Swaps in an antibody Fv against a DUF5679 domain-containing protein

Target sequence: MNEPTPSGPAPTQPSPVMGYCVKCREKRTMKDAKEVTMPGKGGERRAMKGVCEKCGTGMYRILGKK

Starting Fv, numbered sequentially along each chain: VH: EVQLQQSGTVLARPGASVKMSCKASGYFFALYEMHWVKQRPGQGLEWIGTIHAFNGYLSYNQKFKGKAKLTAVTSASTAYMEVSSLTNEDSAVYYCTRMLTDEEDDEDYWGQGTSVTVSS VL: DVLMTQTPLSLPVSLGDQASISCRSSQSVLNSQGNTLLEWYLQKPGQSPKLLIYKASNRDSGVPDRFSGSGSGTDFTLKISRVEAEDLGVYYCFQSRRGFTFGGGTKLEIK

Co-folded model of the target and the binder:
């Protein structure tokens, strides 16, 4: 009937923000990540904006599940 | 549904320039690169370059630096390519395409092509 | 830049035959994360190209299992186990590890 009781929430170390770097052609950690608002198909969308940790190329990631 | 709609056939004279468009719909235009590909009649595919609208990343095939110029207008979800100093060698079909990346999704998508004919 | 050499240039077949197309790169197309950045495209007559295979061996969505890609390093093969009429057209390999390069194409046609 009942599921096992889950442990309490883990301490909050934020997970690295990952994105695709078009210059490196790989998934990379985003440095200097800041939340921004960007236009989207259904109105404004929240996103993370930052740079590739390795090469400095700008990166964006839409927040929320696709 | 994702669509890439390219501008219509161009008839041009040598020495002129042509600017063609690729209007995207059905996805977040700025998150993806737009690639451009040339195909001369009866010949294979040749990569021209790519542009990423929000971060401004540009990369060109060295052969096309100075010949092709890629731009994008994010508010219009439209990528552009200008081909300058036209010669007969620029007569081709030009495709825009959103190619796969290492992101979690998606098919590739290709425009229908823009035919450019350069003649005196 | 990485050169991509396809053979053969033309491949005449009968329907139902197996077809095999070779692609060789002048340099490795393996990235630092272990992915092989090699794709196969088909351009059917009068149509835009369409992706078939990515990362050397993965079929794109909706691609029949009679298509298979293999290879590593610099040598790659696309096989079609039983050619159907809808498979006719020109096949291109494509690398995206260092710049972007199409192979010269292989035309699959009926004898």
């Amino acid at each position: 009937m009942n599921e096992p009781t889950p442990s309490g929430p883990a301490p909050t170390q934020p997970s690295p923000v990952m994105g695709y770097c078009v210059k490196c052609r790989e998934k990379r950690t985003m440095k200097d990540a800041k939340e921004v608002t960007m236009p989207g198909k259904g109105g404004e969308r929240r996103a993370m904006k930052g740079v590739c940790e390795k090469c400095g190329t700008g990166m964006y990631r839409i927040l929320g599940k696709k | 549904e994702v669509q890439l709609q390219q501008s219509g056939t161009v008839l041009a004279r040598p020495g002129a320039s042509v600017k063609m468009s690729c209007k995207a719909s059905g996805y977040f235009f700025a998150l993806y690169e737009m690639h451009w590909v040339k195909q001369r009649p009866g010949q294979g595919l040749e990569w021209i370059g790519t542009i990423h609208a929000f971060n401004g990343y540009l990369s060109y095939n060295q052969k096309f630096k100075g010949k092709a110029k890629l731009t994008a207008v994010t508010s219009a979800s439209t990528a552009y390519m200008e081909v300058s100093s036209l010669t007969n060698e620029d007569s081709a079909v030009y495709y825009c395409t959103r190619m796969l990346t290492d992101e979690e999704d998606d098919e590739d998508y290709w425009g229908q092509g823009t035919s450019v004919t350069v003649s005196s | 830049d990485v050169l991509m050499t396809q053979t053969p240039l033309s491949l005449p077949v009968s329907l139902g035959d197996q077809a095999s197309i070779s692609c060789r790169s002048s340099q490795s197309v393996l990235n630092s994360q272990g992915n092989t950045l090699l794709e196969w495209y088909l351009q059917k007559p009068g149509q835009s190209p369409k992706l078939l295979i990515y990362k050397a061996s993965n079929r794109d969505s909706g691609v029949p299992d009679r298509f298979s890609g293999s290879g590593s390093g610099t040598d790659f093969t696309l096989k079609i186990s039983r050619v159907e009429a809808e498979d006719l057209g020109v096949y291109y390999c494509f690398q995206s590890r260092r710049g972007f390069t199409f192979g010269g194409g292989t035309k699959l046609e009926i004898k």

All structures and binding effects described here are predicted by computation; none has been measured in a laboratory.

1. The first design makes heavy Y57M + light S32E. Heavy Y57, in CDR-H2, rests against target V22 and K23, and light S32, in CDR-L1, hydrogen-bonds to target E26. The pair ranks far lower than the starting Fv, which remains the template. No reliable binding arrangement emerges. Losing the aromatic ring may hurt, as may placing a negative charge beside target E26, but the two effects cannot be separated.

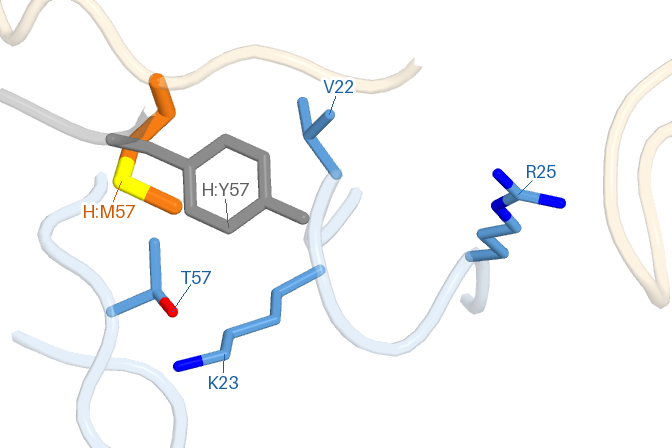
Heavy Y57M near target V22, K23, R25 and T57, with the old side chain gray, the new one orange and target residues blue. In every panel, a dashed line is a polar contact in that particular model; some don't hold up in repeat predictions, and the text doesn't count them.

2. Heavy E103T replaces a CDR-H3 glutamate that only grazes target G19 and Y20. The ranking is about level, and the template stays. Threonine settles against target Y20, but this closer contact apparently adds little, and the negative charge seems dispensable.

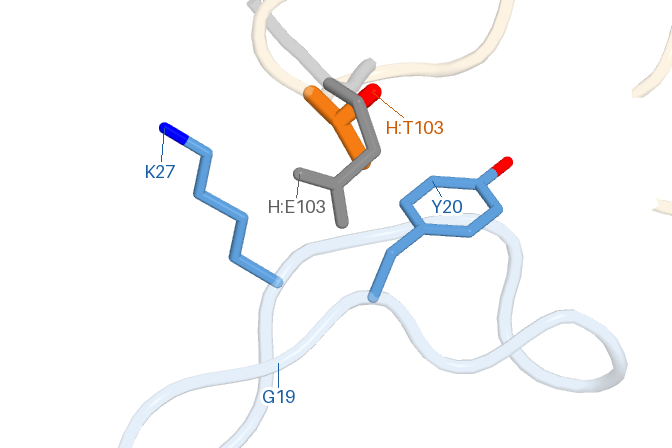
Heavy E103T with target G19, Y20 and K27.

3. Heavy F54W enlarges the CDR-H2 ring that lies against target M38 and Y60. Predicted affinity is essentially unchanged, so the swap is not kept. Tryptophan meets the same residues, suggesting that this hydrophobic patch accepts extra bulk without rewarding it.

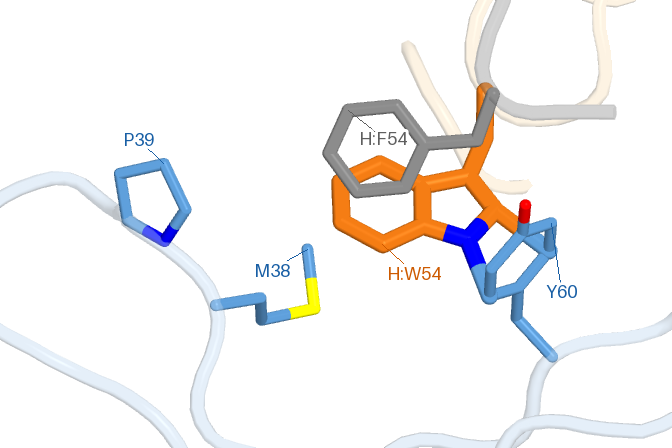
Heavy F54W with target M38, P39 and Y60.

4. Heavy T50L changes a CDR-H2 threonine at the edge of contact with target R25. This design comes out behind in the prediction and is dropped. Its placement on the target is uncertain, leaving no contacts to interpret. One possibility is that the larger, nonpolar leucine crowds the salt bridge between target R25 and heavy E33.

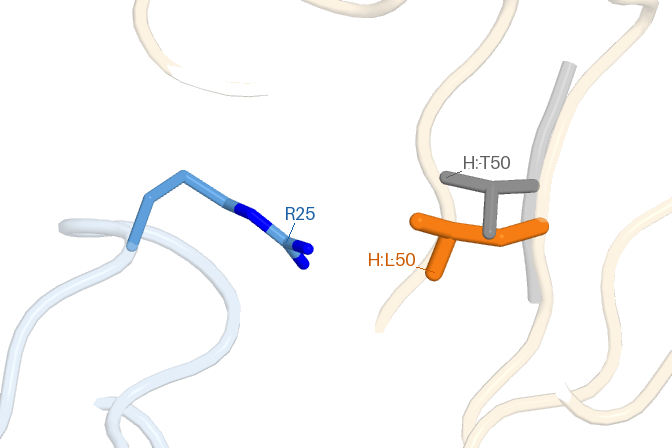
Heavy T50L with target R25.

5. Heavy Y57V puts a short, branched side chain in place of the ring covering target V22 and K23. It ranks lower, and the template keeps its tyrosine. Again the complex cannot be modelled with confidence. As a lone swap, this shows that the position matters: valine, and perhaps methionine earlier, may lack the broad face needed to cover both the target's valine and its lysine's hydrocarbon stem.

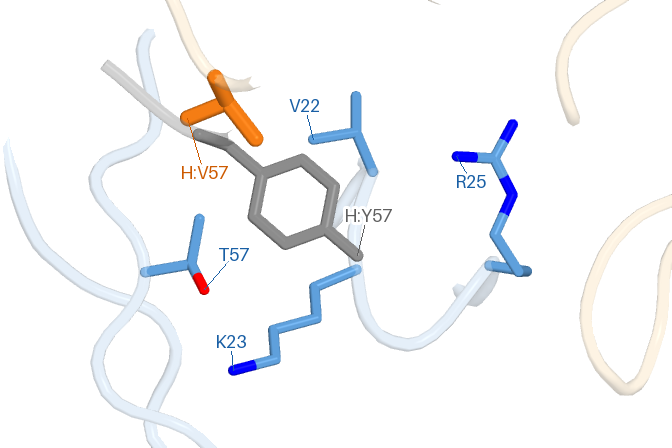
Heavy Y57V with target V22, K23, R25 and T57.

6. Heavy F54L + light S32G alters the ring against target M38 and Y60 and the serine bonded to target E26. Predicted affinity is higher, and this design becomes the template. Leucine keeps both hydrophobic partners, while glycine hydrogen-bonds to target E26 through its backbone. Light Q33 also gains side-by-side contact with target K27, and light R97 gains a hydrogen bond to the backbone of target C24. Glycine may let CDR-L1 settle more closely, though neither swap can be credited alone.

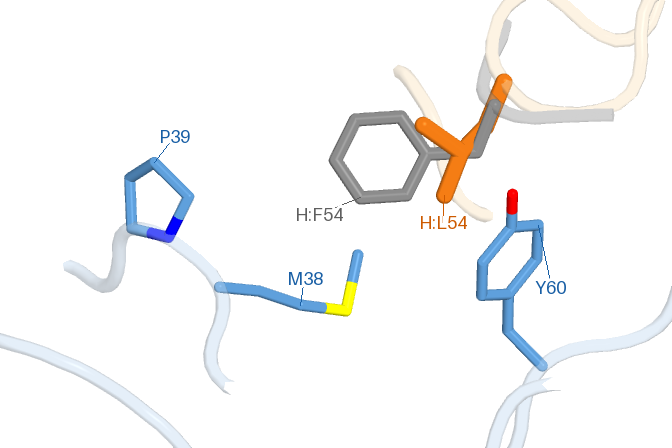
Heavy F54L with target M38, P39 and Y60.

7. Next is heavy Y27D + light G32Y. Heavy Y27, in CDR-H1, has no consistent target partner, and light G32 makes the backbone bond to target E26. The design ranks lower and is set aside. The aspartate contacts target K41, hydrogen-bonds to its backbone and forms a salt bridge with target R45. The new tyrosine keeps the bond to target E26 and leans against it, and heavy F28 reaches target I62. However, light R97 loses its bond to target C24. Added contacts need not improve a design; either swap may disturb the shape of its loop.

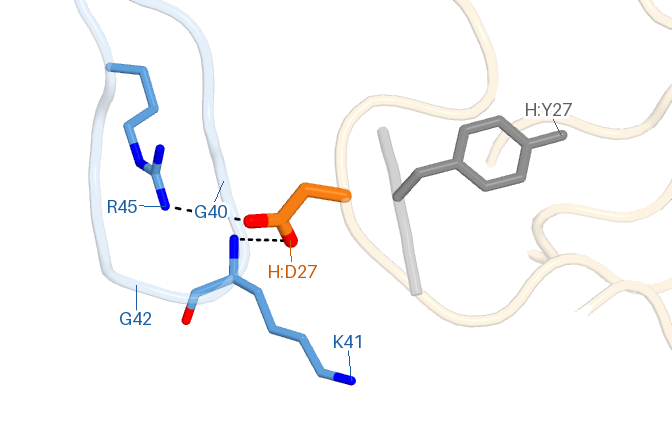
Heavy Y27D with target G40, K41, G42 and R45.

8. Heavy F28I swaps a CDR-H1 phenylalanine that sits against target R45 in the template. The prediction hardly moves, and phenylalanine stays. Isoleucine touches target G40 instead, which suggests a loose fit that either hydrophobic side chain can provide.

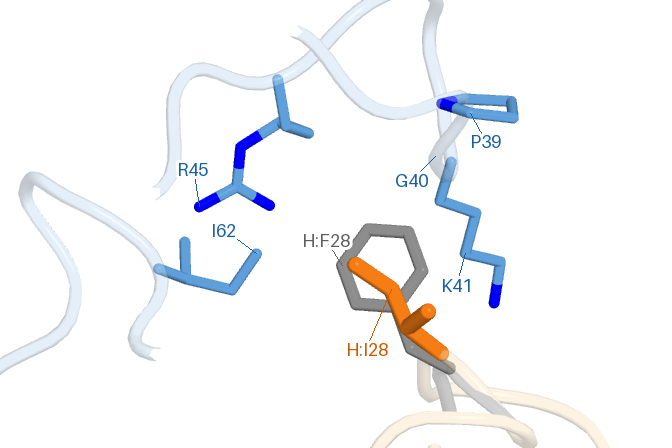
Heavy F28I with target P39, G40, K41, R45 and I62.

9. Heavy L54M offers a more flexible side chain where leucine meets target M38 and Y60. The two rank about equally, so leucine remains. Methionine retains both partners. Elsewhere, heavy E103 gains a salt bridge with target K27, while light N31 loses contact with target E26 and light R97 loses its bond to target C24. These shifts may offset each other, and the patch again seems tolerant of different hydrophobic shapes.

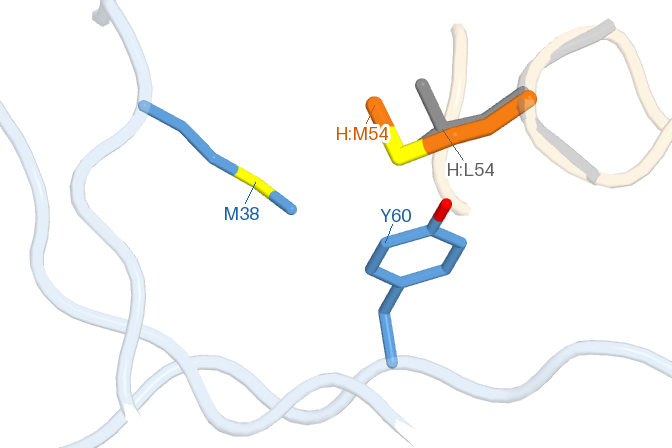
Heavy L54M with target M38 and Y60.

10. Light Q33N shortens a CDR-L1 amide that lies along target E26 and K27 and hydrogen-bonds to the backbone of the latter. It comes out ahead in the prediction and is the new template. Asparagine makes the same contacts, so they do not explain the gain. A shorter side chain may give up less freedom in forming that bond.

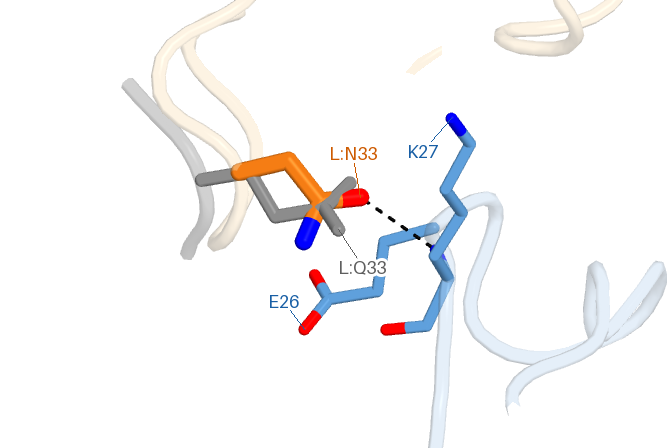
Light Q33N with target E26 and K27.

11. Heavy G56S adds a small polar side chain at a CDR-H2 position with no lasting target contact. Predicted affinity stays about the same, and the template is unchanged. Serine finds no regular partner either, which probably explains the indifference.

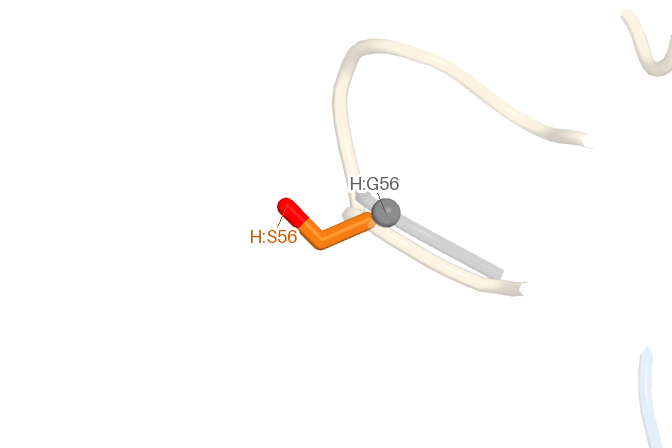
Heavy G56S, with no target residue close enough to be drawn.

12. This design combines heavy F28S + light L37Y. Heavy F28 now rests on target M38 and P39, while light L37, in CDR-L1, just brushes target R25. The result ranks lower, and neither swap is kept. Serine only skims target R45. Tyrosine hydrogen-bonds to the backbone of target R25, but light N31 loses its own bond to that backbone, and light R97 loses its bond to target C24. Heavy D102 picks up contact with target K27. Lost hydrophobic cover or disrupted light-chain bonds could each account for the drop.

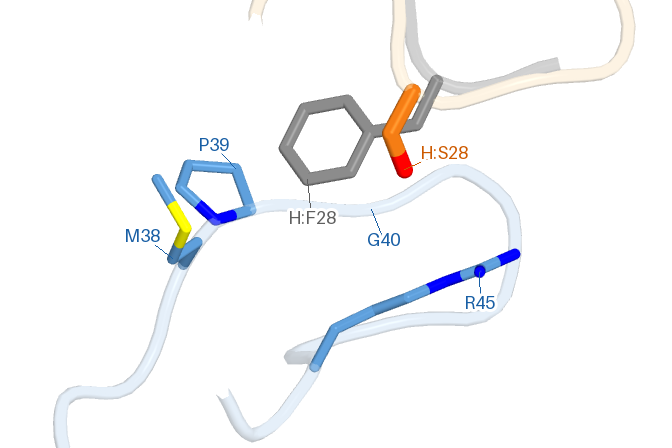
Heavy F28S with target M38, P39, G40 and R45.

13. Heavy Y57M + light R97K changes the tyrosine over target V22 and K23 together with a CDR-L3 arginine that bonds to the backbone of target C24 and forms a salt bridge with target E26. Predicted affinity is far lower, and the template stands. No dependable arrangement of the complex is found. Lysine keeps the charge but lacks arginine's spread of hydrogen-bond donors. Its share of the loss is unknown, since every design without heavy Y57 has fallen behind.

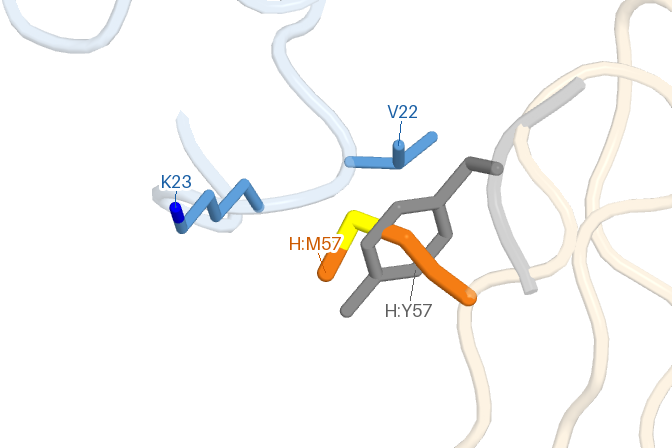
Heavy Y57M with target V22 and K23.

14. Heavy H52M replaces a CDR-H2 histidine that has only slight contact with target V22. The design ranks higher and takes over as the template. Methionine lies against both target V22 and Y60. Its flexible, nonpolar side chain probably fills the space between them better than the polar ring does.

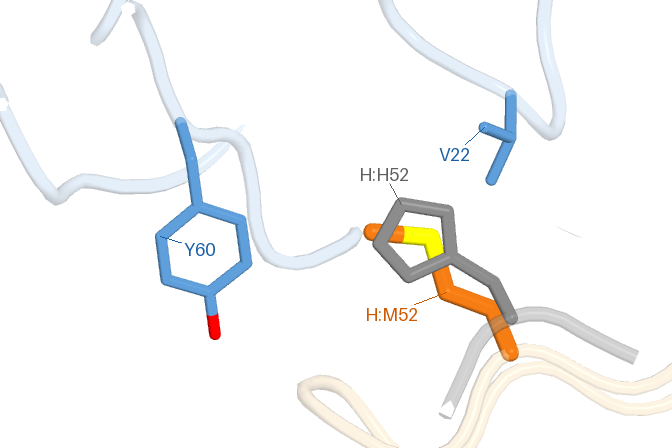
Heavy H52M with target V22 and Y60.

15. Heavy D102S changes a CDR-H3 aspartate that rests against target Y20. It comes out about even in the prediction, and aspartate is retained. Serine makes no persistent target contact, so the original one seems to contribute little.

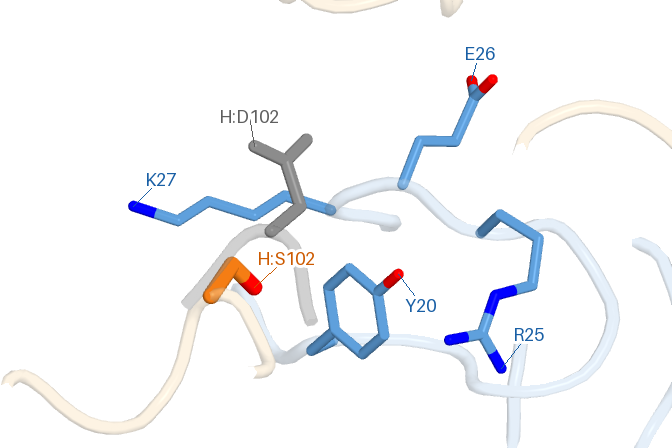
Heavy D102S with target Y20, R25, E26 and K27.

The best design overall carries heavy H52M + heavy F54L + light S32G + light Q33N. It ranks far higher than the starting Fv, and its predicted interface is of moderate confidence.

Final sequence: VH: EVQLQQSGTVLARPGASVKMSCKASGYFFALYEMHWVKQRPGQGLEWIGTIMALNGYLSYNQKFKGKAKLTAVTSASTAYMEVSSLTNEDSAVYYCTRMLTDEEDDEDYWGQGTSVTVSS VL: DVLMTQTPLSLPVSLGDQASISCRSSQSVLNGNGNTLLEWYLQKPGQSPKLLIYKASNRDSGVPDRFSGSGSGTDFTLKISRVEAEDLGVYYCFQSRRGFTFGGGTKLEIK

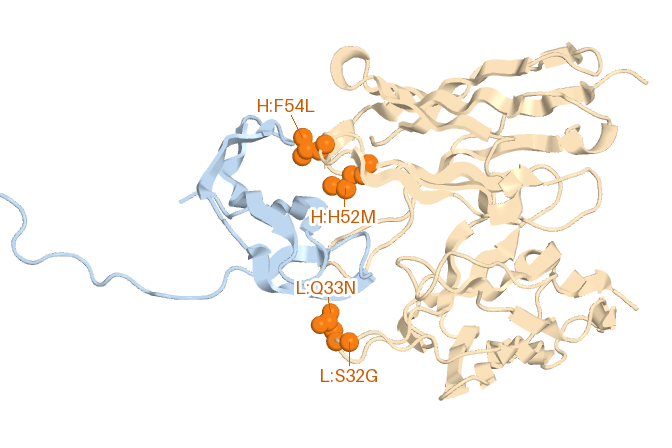
The whole final complex, with the target pale blue, the binder pale orange and side chains that differ from the start as orange spheres.

Against this target, the predictions favor hydrophobic cover of target V22, M38 and Y60 by the heavy chain. Heavy 57 does best as tyrosine, lying over target V22 and K23, and heavy 52 as methionine, spanning target V22 and Y60. Heavy 54 accepts several hydrophobic side chains, and heavy 28 accepts phenylalanine or isoleucine. Heavy L31 against target Y60 and I62, heavy N55 bonded to the backbone of target G58, and heavy E33 paired with target R25 also belong to the modelled interface, though none is varied here.

Along target C24 to K27, the predictions favor a compact CDR-L1 that makes hydrogen bonds, with asparagine at light 33 and, less certainly, glycine at light 32. Light N31 and R97 bond to the target's backbone here, with light R97 also pairing with target E26 and light F100 lying against target R25.

The predictions argue against removing the ring at heavy 57 or placing leucine at heavy 50. Glutamate or tyrosine at light 32, tyrosine at light 37, lysine at light 97, aspartate at heavy 27 and serine at heavy 28 warrant caution, although each falls behind only as part of a pair. The swaps tried at heavy 56, 102 and 103 bring no clear predicted gain.